Side-chain replacements in a minibinder against a bacterial outer membrane protein

The target was a bacterial outer membrane protein beta-barrel domain-containing protein.

Target sequence: MSRLAILLSLLLVPSMASAKDLRKRVGVGYQNQLSEIPSISVKVGLPAESEAVNIQLGVSAGASILDGAGDRLFVGGRVLYGFVAEDNMNLYASVGAGFLQVSDLSGVRLQPAMGAEFFFFGLENLGVSAEWGVNLDYLSGTDPDGASRDGALDIYTVSGAPTLGLHYYF

Starting minibinder sequence: SKIDKYFKQLILFLLFILLSLAFHKLLESADEDPEEYEEYLEIFIFTFKAMIELMKEIQEEDEEEEEEEEEEQ

Co-folded model of the target and the binder:
């Protein structure tokens, strides 16, 4: 077995002795991840035979209603794959998709992202997460100037600092 | 020790946040400011290497814990 394969195996199987086990657990909370809108969020860990396999499915929905400034709405889901899983911290990659509405523009968002979720000592059921990624938005409708916009792909990084999440796990 | 491993995990989380900020700034400066771009590139590379080394340390501690558990059985 090549040295590269050994190194990759160590990176892809983060821990066999001790890991934060989120399999079959349900996390409920708050995030502006994926949507960049304050959202309620649910994450569900998938069953797996090994603690080293940490896959979650998430759904989130958020809305922001501003008079005259434009309404914002998001509903979507994501898949999170943990590639480092430890007692107090998970590093993961995610791909999310959802429906996004901004004023009179609406369409879909696809977001590949990287993230980390941390569990403070003594707060083992409360995860604090940070994500950063790239938005691929395909929106149609009417711009604020009144101009028509047929769907066009916009690609841009998530604005500002990492987006955040807070989930309590049952 | 368990406390040393906890702090390494906290540091790893903070390094991820720094990595994401550095990468974001790197992309913002790519066409605007070559000097700033080079500074953030250096920070990004350093942070990435630090994360890799820290992950290796944590993994070594995980393997040591696993060996101790097997010997106790």
């Amino acid at each position: 077995m090549s040295r590269l394969a050994i190194l990759l195996s160590l990176l892809l199987v983060p821990s066999m002795a001790s890991a934060k086990d989120l399999r079959k657990r349900v996390g409920v909370g708050y995030q502006n991840q994926l949507s960049e809108i304050p959202s309620i969020s649910v994450k569900v860990g998938l069953p797996a035979e090994s603690e080293a396999v940490n896959i979650q499915l998430g759904v989130s929905a958020g809305a922001s209603i501003l008079d005259g400034a434009g309404d914002r709405l998001f509903v979507g889901g994501r898949v999170l794959y943990g590639f480092v899983a430890e007692d107090n911290m998970n590093l993961y990659a995610s791909v999310g998709a959802g429906f996004l509405q901004v004023s009179d523009l609406s369409g879909v968002r696809l977001q590949p992202a990287m993230g980390a979720e941390f569990f403070f000592f003594g707060l083992e059921n409360l995860g604090v997460s940070a994500e950063w990624g790239v938005n691929l938005d395909y929106l149609s409708g009417t711009d604020p100037d009144g101009a028509s916009r047929d769907g066009a792909l916009d690609i841009y990084t998530v604005s500002g600092a990492p987006t955040l999440g807070l989930h309590y796990y049952f | 020790s368990k406390i040393d491993k906890y702090f390494k995990q906290l540091i790893l989380f903070l390094l991820f946040i720094l990595l994401s900020l550095a990468f974001h700034k790197l992309l913002e400066s790519a066409d605007e400011d070559p000097e700033e771009y080079e500074e953030y590139l250096e920070i990004f590379i350093f942070t990435f290497k630090a994360m890799i080394e820290l992950m290796k340390e944590i993994q070594e501690e995980d393997e040591e814990e696993e060996e101790e558990e097997e010997e106790e059985q």

All structures and all changes in binding described here were computed, and none was measured.

The first design carried F16H, in the binder's first helix, and came out ahead of the starting sequence in the prediction. F16 had rested against target L91, M114, G115, A116 and A130. The histidine stayed on L91, G115 and A116, and it both touched target W132 and formed a hydrogen bond with it. Elsewhere, binder L19, F23 and M55 gained contacts with target W132, V134 and V84, respectively, while binder L27 left W132. An imidazole ring can lie over small strand residues much as a phenyl ring does while also offering polar nitrogens, which may explain the gain. This design became the baseline.

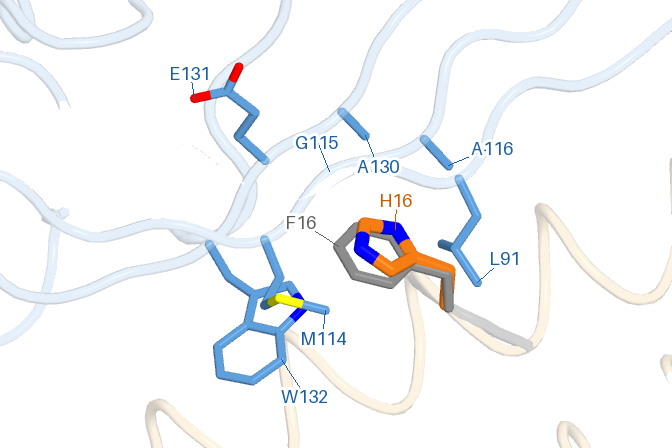
F16H is shown with target L91, M114, G115, A116, A130 and W132, with the old side chain in gray, the new one in orange and the target's residues in blue. Throughout, dashed lines are the polar contacts of just the one model drawn; the text goes by what most predictions agree on, which may be fewer bonds.

The replacement Q9E, also in the first helix, was predicted to destabilize the complex severely. Q9 had lain against target E86 and N88 and hydrogen-bonded to the backbone of target N88 and M89. The variant could not be placed reliably on the target, so its contacts were unknown. Glutamate has nearly the shape of glutamine, but it lacks the amide that donates hydrogen bonds and would bring a negative charge close to E86. Either difference could have contributed, and the baseline was kept.

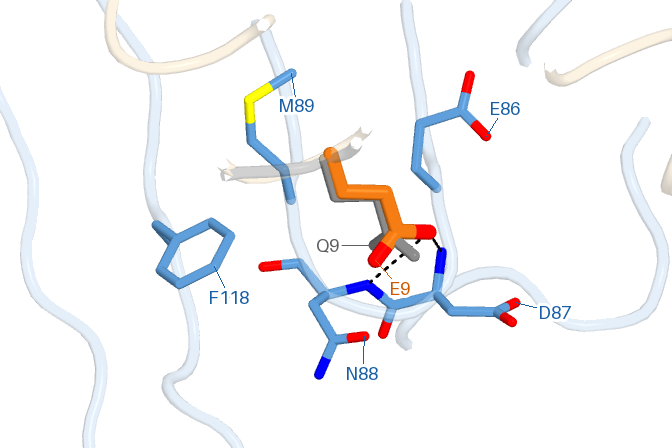
Q9E is shown with target E86, D87, N88, M89 and F118.

With F48L, in the second helix, predicted affinity fell. Binder F48 had touched L7 and L10 in the hydrophobic stretch near the target's N-terminus. Leucine is also nonpolar, but it is smaller and lacks a flat ring, so it may have covered these residues less well. This remained a tentative explanation because no dependable bound arrangement emerged for the variant, and F48 was retained.

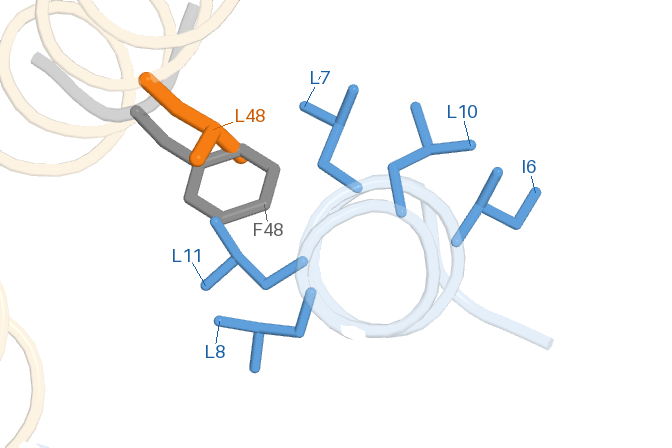
F48L is shown with target I6, L7, L8, L10 and L11.

A design combining Q9S with Y37T came out far behind the baseline in the prediction, and its position on the target was uncertain. Serine can form hydrogen bonds, but it was probably too short to reach the backbone of target N88 and M89 as glutamine had. Binder Y37, in the second helix, had made no consistent contact with the target. That made position 9 the likelier source of the loss, although an effect of threonine on the binder's own fold could not be excluded. Neither replacement was kept.

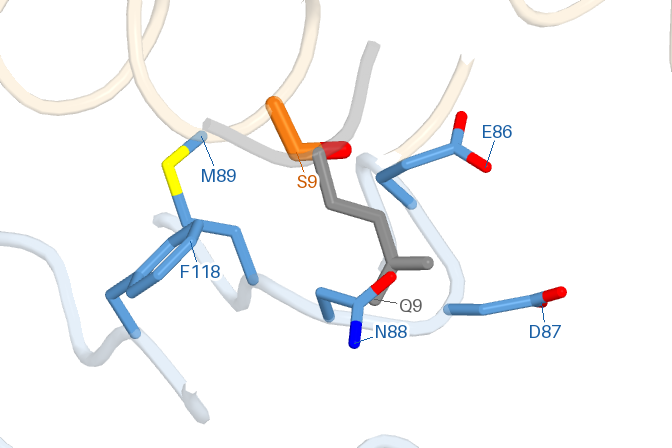
Q9S is shown beside target E86, D87, N88, M89 and F118.

F13L and L27R, made together in the first helix, were predicted to be strongly deleterious. In the baseline, F13 had covered a largely nonpolar patch formed by target M89, A116, F118 and A130, and L27 had leaned on target T157. The model gave no trustworthy placement for the variant. Leucine might have underfilled the patch, and arginine might have been poorly accommodated at the edge of the interface, but the two effects could not be separated. The baseline was unchanged.

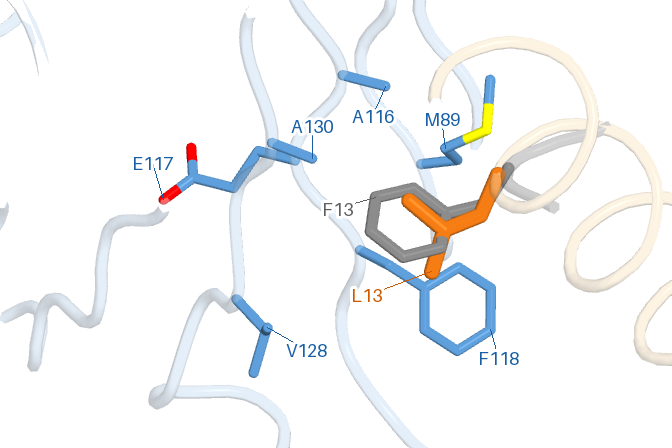
F13L is shown with the variant laid onto the earlier design's pose, near target M89, A116, F118, V128 and A130.

Y6S, near the start of the first helix, was predicted to diminish binding greatly. The tyrosine had nestled among target N88, F118, F120 and F121 and formed a hydrogen bond to the backbone of F121. With serine, the binding mode was no longer well defined. Serine retains a hydroxyl but has neither the ring to meet this cluster of phenylalanines nor the length to put the hydroxyl in the same place, so the binder had probably lost an anchor. Y6 stayed in the baseline.

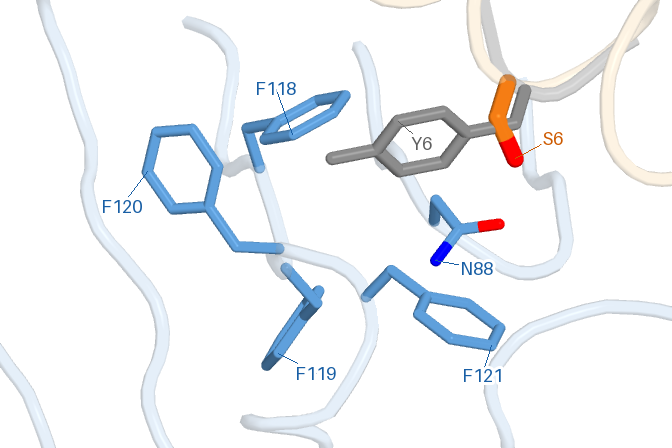
Y6S is shown with the variant superimposed on the earlier design's pose, near target N88, F118, F119, F120 and F121.

Predicted affinity fell sharply with Q9I, which was not carried forward. No reliable complex was obtained, but an isoleucine side chain cannot reproduce the hydrogen bonds from Q9 to the backbone of target N88 and M89. Designs with an acidic, a short polar and a branched nonpolar residue here had now all fared badly, the serine alongside a second replacement. Together they suggested that this target loop called for a hydrogen-bond donor with the reach of glutamine.

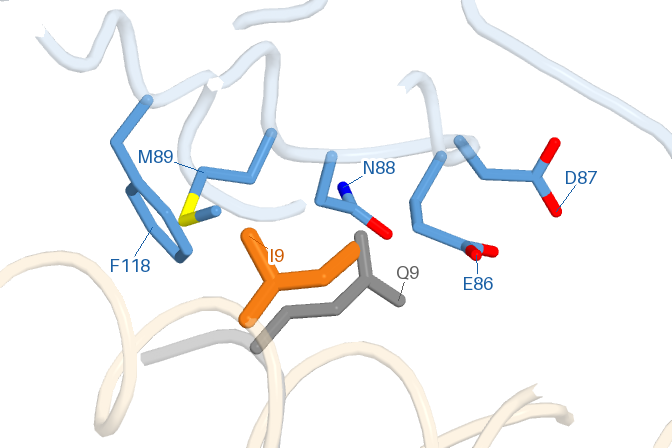
Q9I is shown with the variant laid onto the earlier design's pose, beside target E86, D87, N88 and M89.

The next design paired L27F with E72Q and was predicted to boost binding. Where L27 had touched target T157, the phenylalanine reached both Y156 and T157. Binder position 72, near the acidic C-terminus, had no persistent contact with the target before or after. Binder H24 also gained a contact with target S159, while binder M55 lost its contact with target V84. Wider coverage of the strand by the aromatic ring was the more plausible cause, although neither replacement was tested alone. Both entered the baseline.

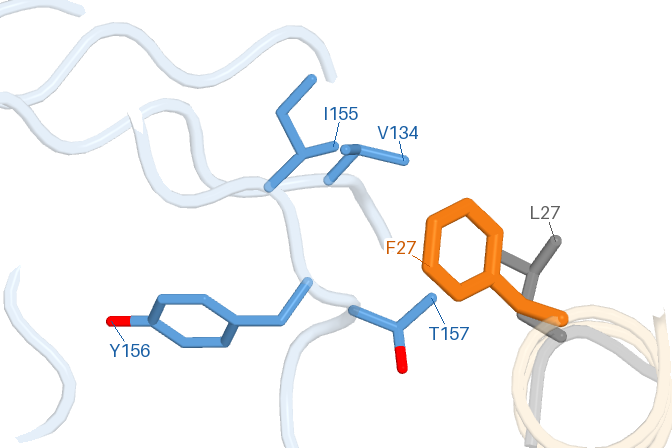
L27F is shown with target V134, I155, Y156 and T157.

Y6F together with E65A came out behind the new baseline in the prediction. F6 preserved the contacts with target N88, F118, F120 and F121 but, lacking the hydroxyl, lost the hydrogen bond to the F121 backbone. Binder position 65 did not steadily engage the target in either form. Binder Q9 gained a hydrogen bond to target N88, and binder M51 and M55 met target L91 and V84, respectively, while binder H24 left target S159. The result suggested that the tyrosine hydroxyl mattered in addition to the ring, though a contribution from E65A remained possible. The pair was discarded.

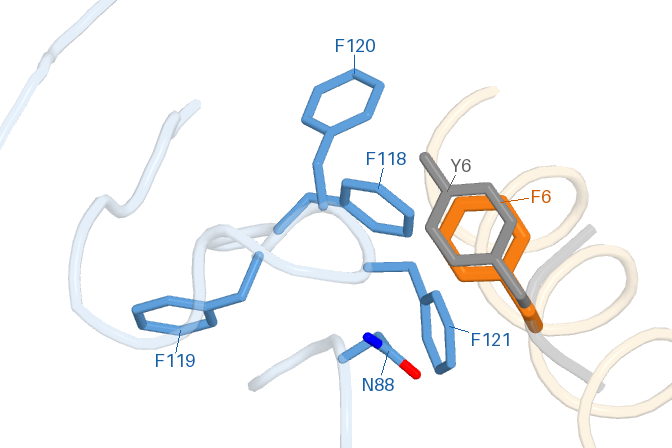
Y6F is shown among target N88, F118, F119, F120 and F121.

Combining F13L with E66V was predicted to destabilize the complex markedly. F13 had spanned target M89, A116, F118, S129 and A130, whereas L13 reached only F118. Binder E66 had rested on target A17, which the valine merely grazed, and binder Y6 lost its hydrogen bond to the backbone of target F121. F13L was never tested alone, but the large losses in both designs that contained it, along with the shrunken footprint seen here, pointed to a need for the broad aromatic ring. The baseline was retained.

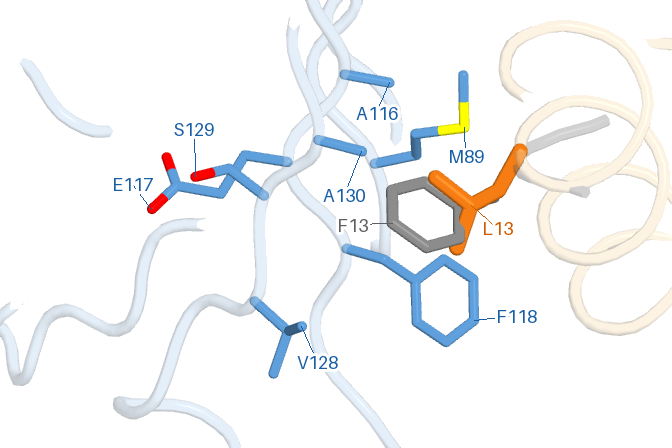
F13L is shown with target M89, A116, F118, V128, S129 and A130.

H24Q, in the first helix, was predicted to be neutral. The histidine had formed hydrogen bonds with target T157 and the backbone of V158, and had lain against S159 and G160. Glutamine bonded instead to the backbone of target V158 and G160. One set of polar interactions apparently substituted for the other along this loop, and H24 was left in place.

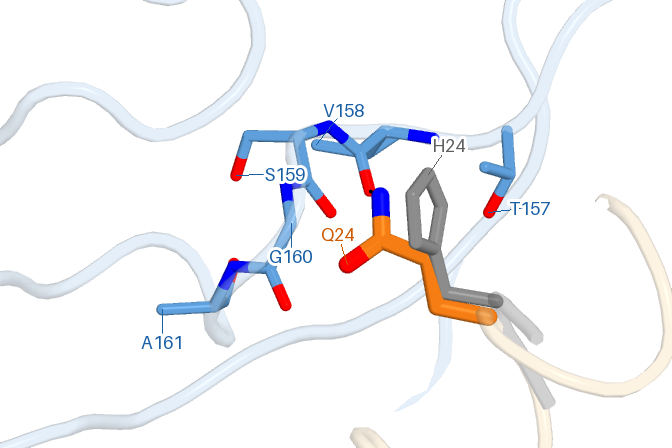
H24Q is shown with target T157, V158, S159, G160 and A161.

Predicted affinity rose with M55I, in the second helix. The methionine had been in contact with target L91, whereas the isoleucine sat against target V84. The exchange of one nonpolar partner for another did not by itself explain the gain. Isoleucine is more compact and less flexible than methionine, and it may have settled against the valine at a lower conformational cost. The replacement was added to the baseline.

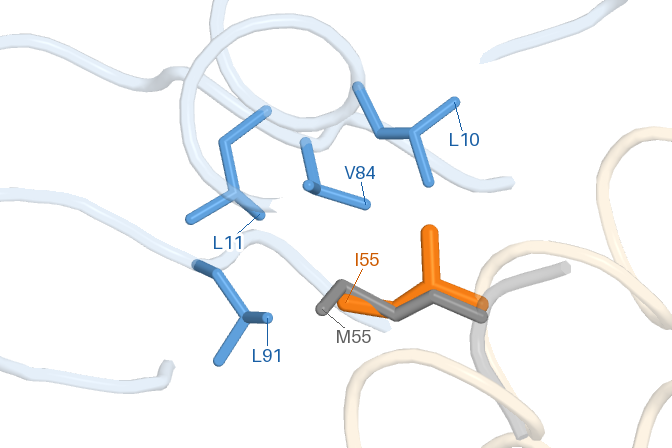
M55I is shown with target L10, L11, V84 and L91.

S20G, midway along the first helix, was predicted to be beneficial. The serine had pressed against target W132 and P162, while glycine only brushed W132 and A161. Binder H16 gained a contact with target M114 and traded its hydrogen bond to W132 for one to the backbone of target A130. Binder Q9 picked up target M89, and binder H24 lost target S159. Glycine usually costs a helix some stability, but removing a side chain next to the bulky tryptophan may have let neighboring residues seat more favorably. This design became the baseline.

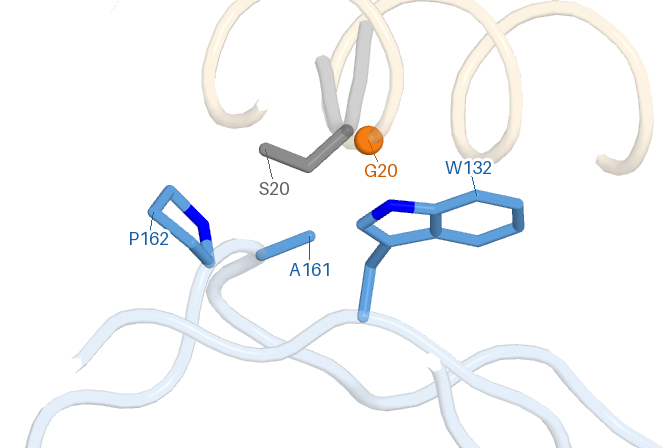
S20G is shown with target W132, A161 and P162.

D4E, near the binder's N-terminus, came out level with the baseline in the prediction. Neither acidic residue made lasting contact with the target, and the charge was conserved. The contacts of binder Q9 with target M89 and of binder H16 with target A130 were lost without evident cost. The replacement was not adopted.

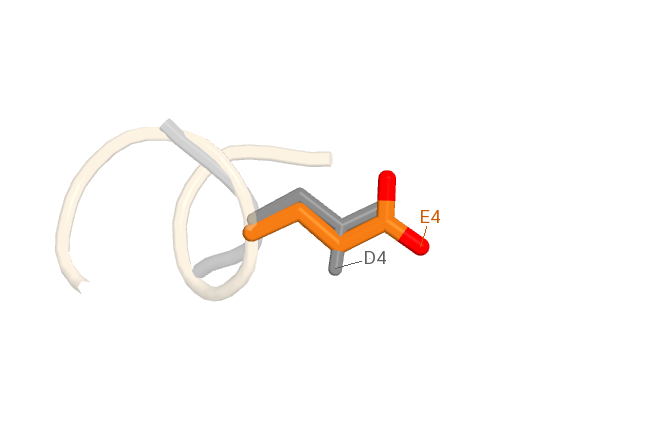
D4E is shown with no target residue close enough to be drawn.

With A30K, at the far end of the first helix, predicted affinity was essentially unchanged. Neither alanine nor lysine engaged the target consistently, so the long charged side chain was presumably accommodated away from the interface. The baseline kept A30.

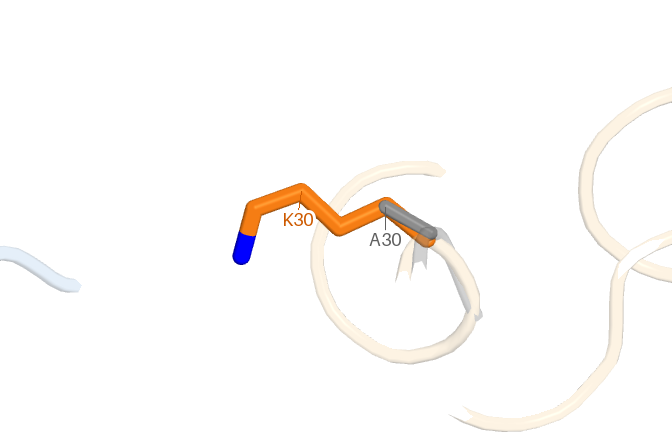
A30K is shown without target residues, none being near enough to draw.

L21Y, in the first helix, was predicted neither to boost nor to diminish binding appreciably. The leucine had rested on target P162, whereas the tyrosine made only glancing contact with target A161. The larger ring seemed to find no additional surface to cover, and giving up the proline contact appeared to cost little. L21 was retained.

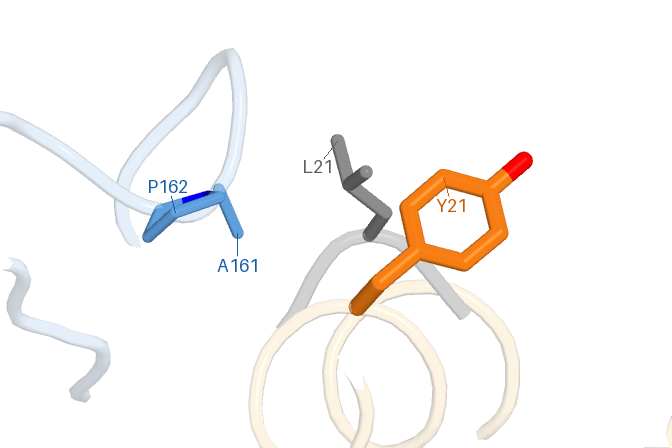
L21Y is shown with target A161 and P162.

The best design overall was thus the baseline established by S20G, which carried F16H, S20G, L27F, M55I and E72Q. It came out far ahead of the starting design in the prediction, and its interface was modelled with confidence.

Final minibinder sequence: SKIDKYFKQLILFLLHILLGLAFHKLFESADEDPEEYEEYLEIFIFTFKAMIELIKEIQEEDEEEEEEEEEQQ

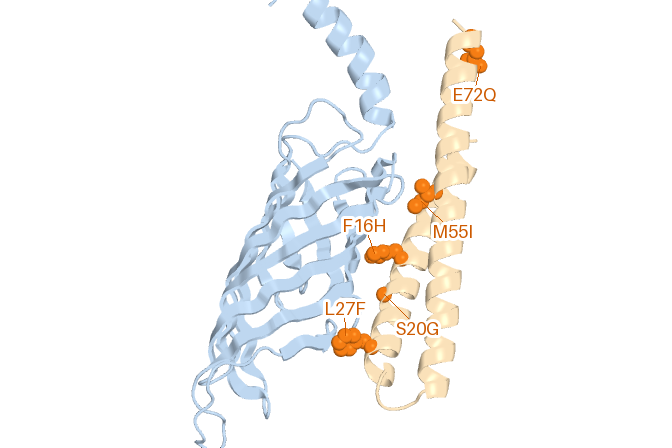
The whole final complex is shown with the target in pale blue, the binder in pale orange and the side chains that differ from the start as orange spheres.

Taken together, the predictions favored a binder that laid one helix across the target's largely nonpolar strands and secured it with hydrogen bonds to the adjoining loops. Binder positions 6, 9 and 13 appeared the least tolerant of change. Position 6 was best served by tyrosine, with its ring among target F118, F120 and F121 and a hydrogen bond to the F121 backbone. Position 9 favored glutamine, whose neutral amide reached the backbone of target N88 and M89. Position 13, judged only from paired replacements, favored phenylalanine over the patch around target A116, F118 and A130.

Further along that helix, the predictions preferred histidine at position 16, a ring able to hydrogen-bond near target A130 and W132, and glycine at position 20 opposite W132. Either histidine or glutamine suited position 24, and phenylalanine at position 27 probably helped by covering target I155, Y156 and T157. In the second helix, isoleucine was preferred at position 55, against target V84, and phenylalanine over leucine at position 48, although F48 was not among the final contacts. The replacements at positions 4, 21 and 30 offered no predicted advantage. The predictions argued against shrinking the aromatic residues at positions 6 and 13, against an acidic, short or nonpolar side chain at position 9 and, less certainly, against removing the hydroxyl of binder Y6.